Shaping a nanobody against a Bacteroidaceae deaminase

The target is a deaminase from Bacteroidaceae, or possibly one domain of it: MARVQVFAVLSLDGCLSEKKGDACWALRPESYDIGKLFDVADYELTPVYPTSRLAENKSESLFLIEATHDTTDYINGLMRLQLIDEIILYTVPFIAGTGCHLFKANLPTSNWNLVEKKEYNGGILRTIYRKKNIQE

The starting design is a 117-residue nanobody: QVQLQESGGGLVQAGGSLRLSCKASGISFSEFMLTWYRQAPGKERELVALIFSNGSAATVDSVKGRFTISRDNVQNTVYLEMNNLKPEDTAVYYCNAINDSYNLDYWGQGTQVTVSS

Residues are numbered sequentially along each chain, with no antibody numbering scheme. Every structure and outcome here comes from computation, and none from experiment.

The nanobody sits against two helical stretches of the target and their neighboring loops. Its Met33 in CDR1, framework Leu47, and Leu50 and Phe52 in CDR2 together cover the helix bearing Tyr74, Gly77, Arg80 and Leu81. Further along CDR2, Asn54 and Ser56 hydrogen-bond to the target's Pro47 and Thr51, respectively. CDR3 meets the target's Asp73, Arg80, Lys104 and Asn106. Each variant is built from and compared with the reference, the best design so far, which begins as this one.

Is N54D/S56I/N99G/S101A harmful or helpful to the complex? Very harmful, by prediction. The variant has no reliable pose, so only the old contacts offer clues. The binder's Asn54 hydrogen-bonds to the target's Pro47 backbone, Ser56 to Thr51 and Ser101 to Asp73, while Asn99 only grazes Asp73. The replacements all lack a side-chain hydrogen-bond donor, which may explain the result, though no single change can be blamed.

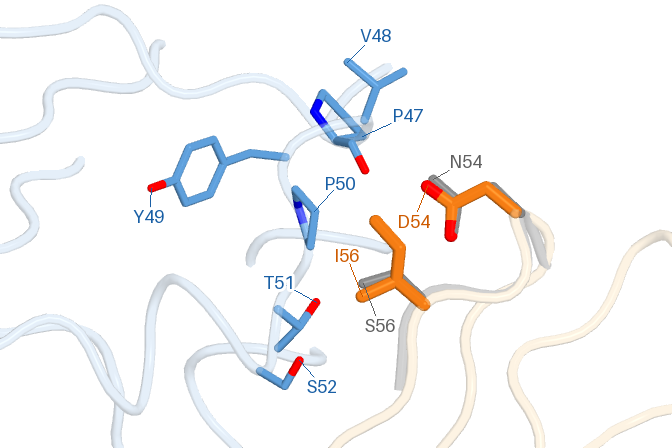
S56I and N54D, laid onto the earlier pose by the target's Pro47 to Ser52, with old side chains gray, new ones orange and target residues blue. Throughout, dashed lines are the polar contacts of just the one model drawn; the description keeps to bonds found in a majority of the models.

Is S56N likely to harm binding? No, it is predicted to help. The binder's Asn56 keeps serine's hydrogen bonds to the target's Thr51, adds bonds to the backbone of Pro47 and Tyr49, and rests against Pro50. The longer amide seems well suited to the exposed backbone of this loop, even though the binder's Ala57 loses its backbone bond to the target's Ser52. This variant becomes the reference.

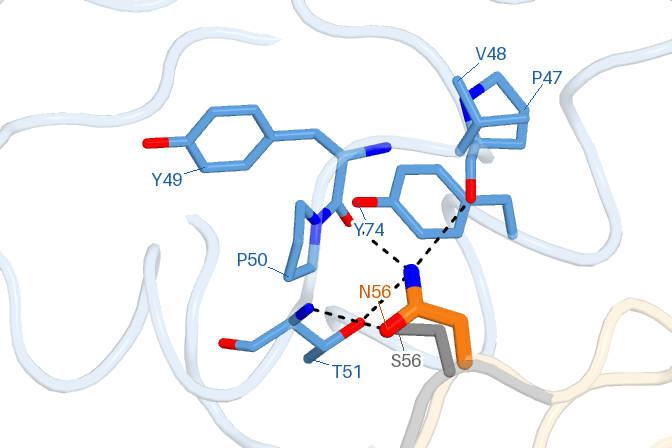
S56N beside the target's Pro47 to Thr51 and Tyr74.

Would the nanobody bind better or worse after I98L? Neither; predicted binding is similar. Both isomers lie against the target's Arg80 from CDR3, and that arginine merely trades a contact with the binder's Met33 for one with Leu47. The branching of the side chain appears to matter little, and Ile98 stays.

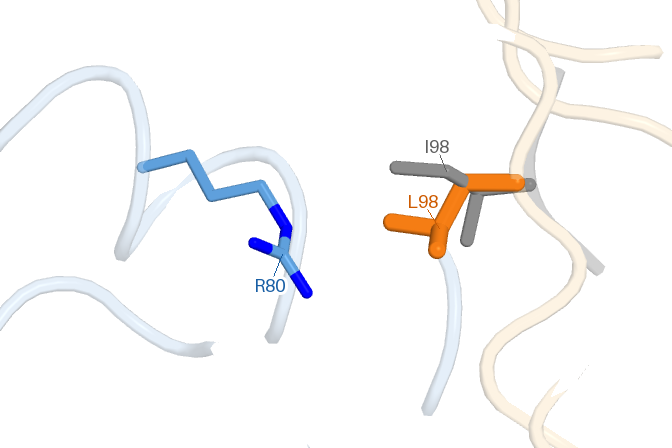
I98L next to the target's Arg80.

If the reference acquires M33E, which way would binding move? Upward, most likely. The binder's methionine lies against the target's Gly77 and Arg80, whereas glutamate forms a salt bridge with that arginine. Pairing the charge probably accounts for the gain. Elsewhere, the binder's Ala57 recovers its bond to the target's Ser52, and Asn56 lets go of Pro50 and Thr51. M33E joins S56N in the reference.

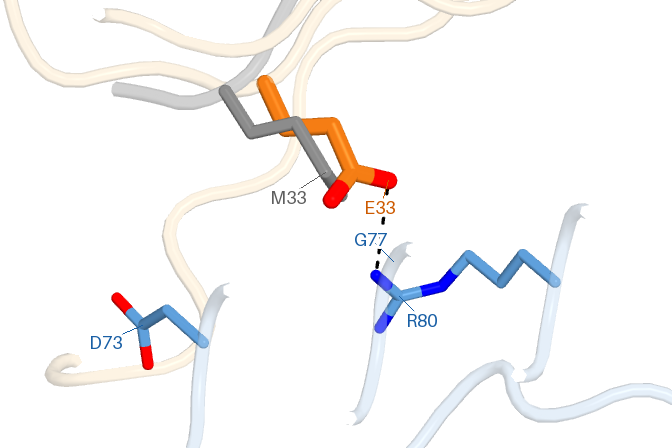
M33E among the target's Asp73, Gly77 and Arg80.

Where does the N56S variant stand relative to the reference? About level in predicted binding. The restored serine hydrogen-bonds to the target's Thr51, replacing asparagine's bonds to the Pro47 and Tyr49 backbone. With Glu33 in the binder, either small polar residue seems to serve, perhaps because asparagine no longer holds Thr51 as well. The reference keeps Asn56.

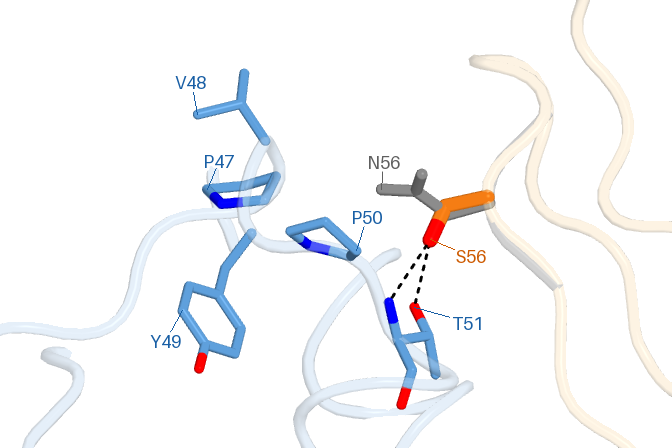
N56S along the target's Pro47 to Thr51.

Does N56L undermine what the reference does well? Yes, predicted binding falls sharply. The binder's leucine touches the target's Val48 and Pro50 but cannot hydrogen-bond to the Pro47 and Tyr49 backbone, and Ala57 shifts its bond from the target's Ser52 to Thr51. Since leucine is close to asparagine in size, lost polarity is the likely cause.

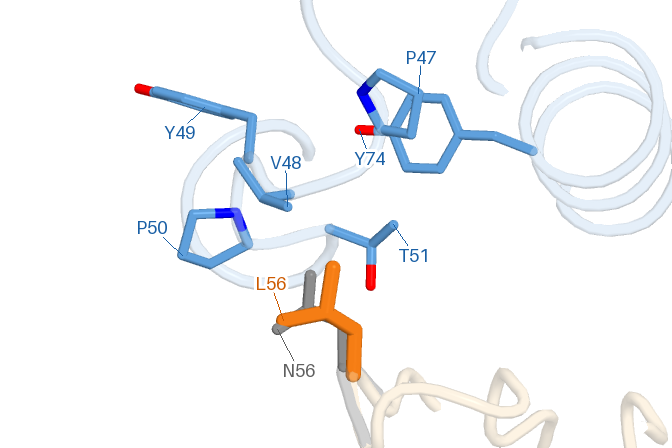
N56L near the target's Pro47 to Thr51 and Tyr74.

Does F52Q/N56M/A58R/D100Y help or harm the complex? It is predicted to do great harm. No dependable pose emerges. The binder gives up the Phe52 ring against the target's Tyr74 and Gly77, the Asn56 hydrogen bonds, and the Asp100 salt bridge to Arg80. It also puts a long, charged arginine where Ala58 meets the target's Thr51 and Leu81. Any of these could contribute.

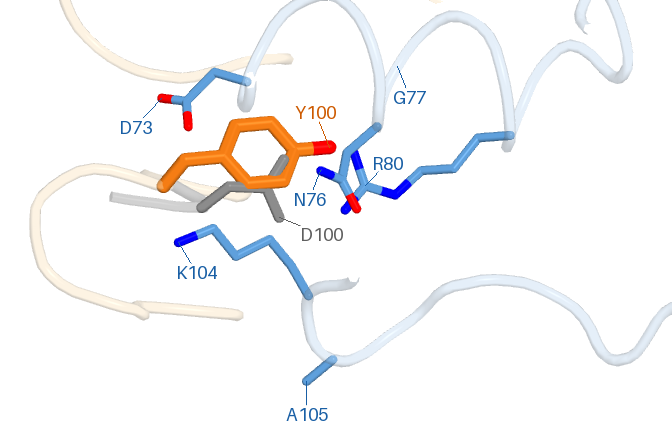
D100Y, laid onto the earlier pose, with the target's Asp73, Asn76, Arg80 and Lys104.

Is N54Y likely to be harmful to binding? Yes, predicted binding is weaker. The binder's Asn54 hydrogen-bonds to the target's Pro47 backbone, while tyrosine finds no lasting contact. Although the binder's Asn56 regains the target's Pro50 and Thr51, CDR3 loses some of its hold on Asp73. A compact donor apparently fits this spot better than a large ring.

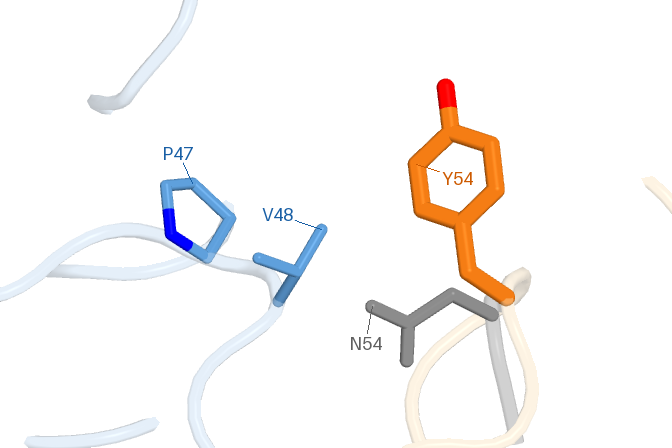
N54Y beside the target's Pro47 and Val48.

Would binding be better or worse after E33V? Worse, according to the prediction. The binder loses the Glu33 salt bridge to the target's Arg80, and the short valine only brushes Asp73. A new backbone hydrogen bond from the binder's Asp100 to Asp73 does not make up the difference. Glutamate now outperforms both methionine and valine, which suggests that its charge is what counts.

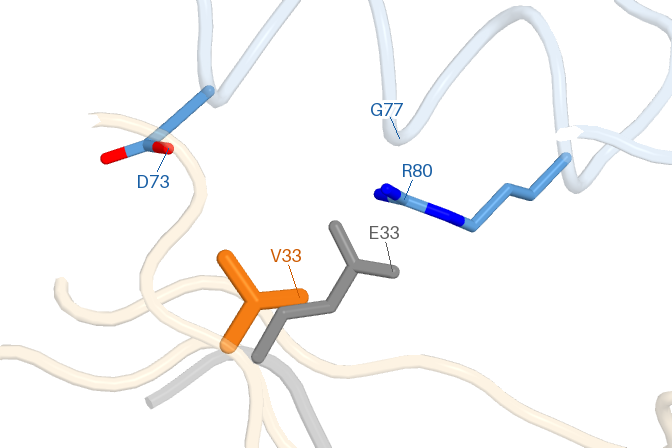
E33V with the target's Asp73, Gly77 and Arg80.

Suppose the reference takes on L50G/I98T/D100Y/N103F: where would binding go? Steeply downward, most likely. The variant cannot be placed on the target with confidence. Glycine removes the binder side chain covering the target's Gly77 and Leu81, threonine shrinks the one against Arg80 and Asn106, and tyrosine removes a salt bridge to Arg80. Phenylalanine replaces an asparagine that hardly reaches the target's Lys104. Lost packing and lost charge are both plausible causes.

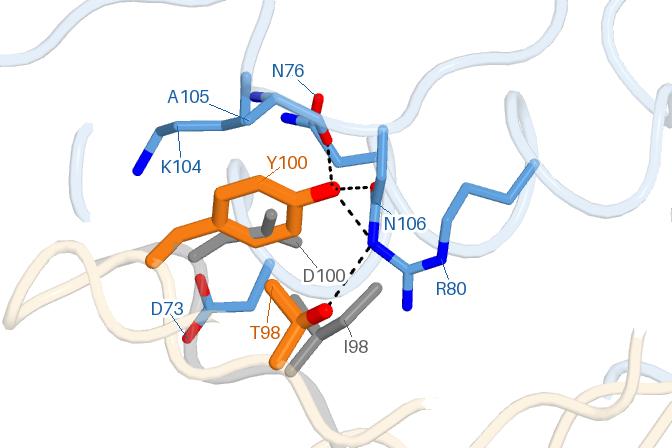
D100Y and I98T near the target's Asp73, Arg80, Lys104 and Asn106.

How does F52M/A58L/D100H/D105Y compare with the reference? It is far behind in predicted binding. The binder's Met52 keeps phenylalanine's partners, and Leu58 extends alanine's reach to the target's Ser52 and Ala55. His100 escapes the like charge of the target's Asp73 but loses the Arg80 salt bridge, while Tyr105 touches Asn106 without aspartate's hydrogen bond. The binder's Asn56 also loses its bond to the target's Pro47. The polar losses may matter, but this variant cannot separate the causes.

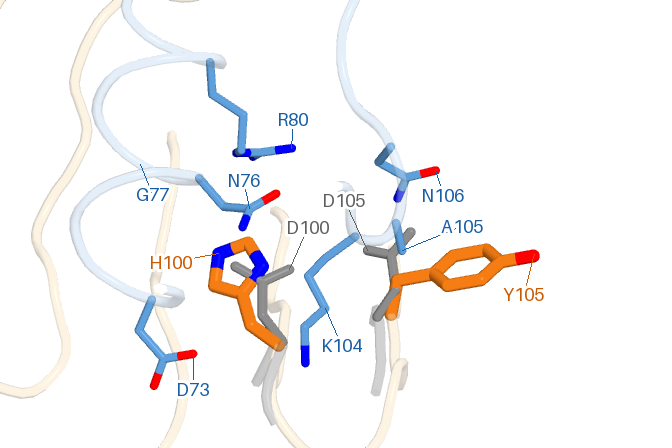
D100H and D105Y with the target's Asp73, Arg80, Lys104 and Asn106.

Does F52M alone undercut the reference? Yes, by a large predicted margin. The binder's methionine still touches the target's Tyr74 and Gly77 but loses Thr51, and CDR3 loosens at Asp73. These modest shifts do not fully explain the drop. A flat, rigid ring may cover the helix at Gly77, which has no side chain, better than a flexible chain can. This change could be enough to account for the preceding variant's result.

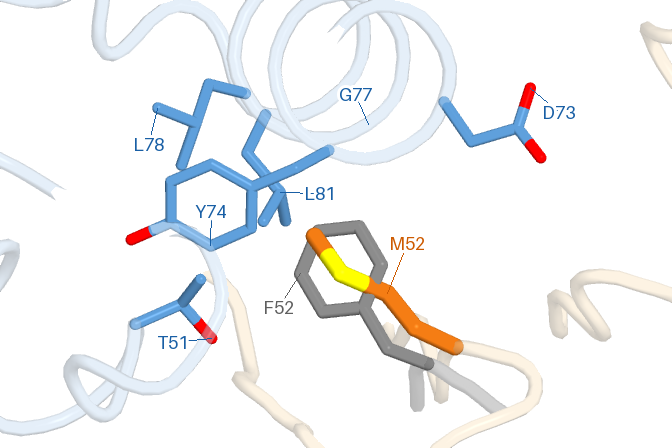
F52M facing the target's Thr51, Tyr74, Gly77 and Leu81.

Is N56W harmful or helpful to the complex? Strongly harmful, the prediction says. The binder's tryptophan spreads over the target's Pro47 through Pro50 but makes neither of asparagine's backbone hydrogen bonds, and Ala57 loses its bond to the target's Ser52. New contacts elsewhere do not compensate. As with leucine, covering this loop seems a poor substitute for hydrogen-bonding to it.

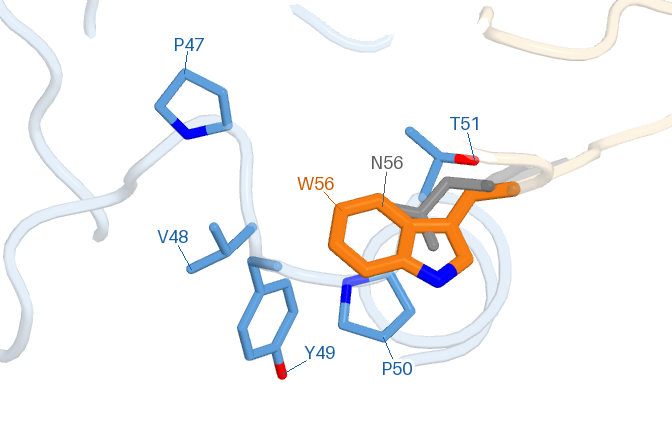
N56W over the target's Pro47 to Thr51.

Is F29L/A58L/N99R/N103D likely to hurt binding? No, it is predicted to be beneficial. The binder's Leu58 adds the target's Ser52 and Ala55 to alanine's contacts with Thr51 and Leu81. Asp103 turns a glancing contact with the target's Lys104 into a salt bridge, and framework Lys64 forms another with the target's Glu56. The binder's position 29 still has no stable contact, and position 99 still only skims Asp73. Fuller packing and charge pairing are plausible reasons, but no change is isolated. All four enter the reference.

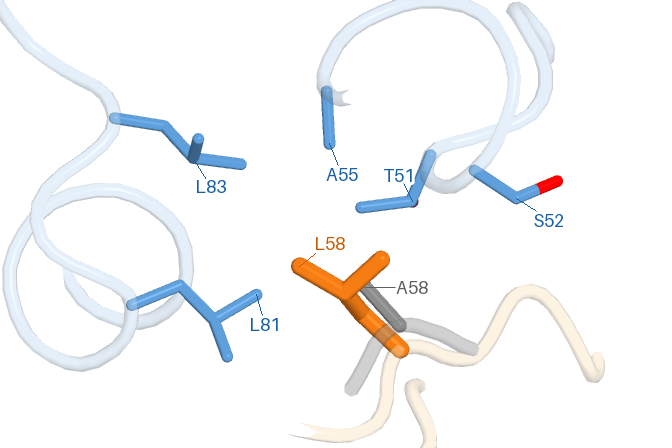
A58L among the target's Thr51, Ser52, Ala55, Leu81 and Leu83.

Would this updated reference bind better or worse after N56L? Much worse, by prediction. Leucine again removes the amide that bonds to the target's Pro47 and Tyr49 backbone, and this time no trustworthy pose is found. The need for a polar residue here appears to persist, so Asn56 stays.

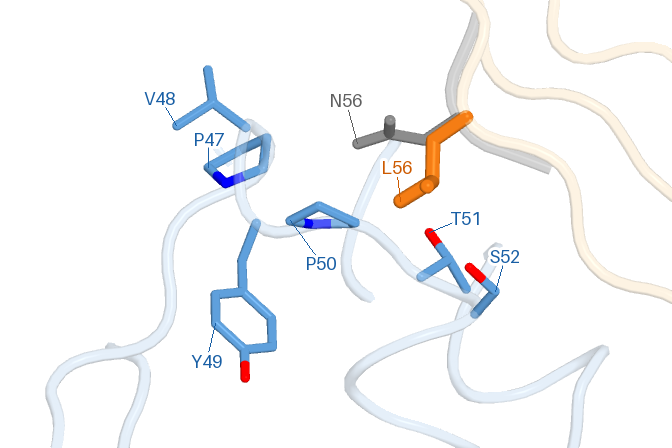
N56L, laid onto the earlier pose, beside the target's Pro47 to Ser52.

The best design overall carries F29L/M33E/S56N/A58L/N99R/N103D. It has a confidently modelled interface and is predicted to bind far better than the start.

Its sequence is: QVQLQESGGGLVQAGGSLRLSCKASGISLSEFELTWYRQAPGKERELVALIFSNGNALTVDSVKGRFTISRDNVQNTVYLEMNNLKPEDTAVYYCNAIRDSYDLDYWGQGTQVTVSS

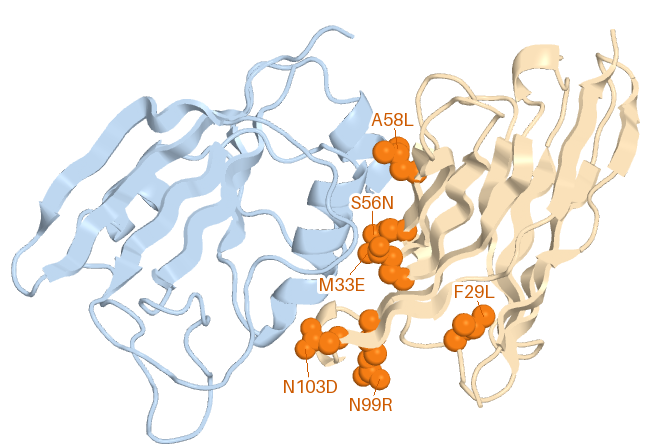
The whole final complex, with the target pale blue, the binder pale orange and side chains that differ from the start as orange spheres.

What does this target want from a binder? The predictions favor a hydrophobic center with polar edges. Against the target's Tyr74, Gly77 and Leu81, they favor phenylalanine at binder position 52, with Leu47 and Leu50 alongside. Along the target's Pro47 to Thr51, they favor small hydrogen-bond donors: asparagine at binder position 54, and asparagine or serine at 56. Around the target's Arg80, they favor glutamate at binder position 33 and accept isoleucine or leucine at 98.

Other features of the best design have support only from combined changes. These are the binder's Leu58 between the target's helices, Asp100 paired with Arg80, Asp103 paired with Lys104, and Ser101 and Asp105 hydrogen-bonded to Asp73 and Asn106, respectively. In the binder, the predictions argue against leucine or tryptophan at 56, tyrosine at 54, methionine at 52 and giving up the negative charge at 33.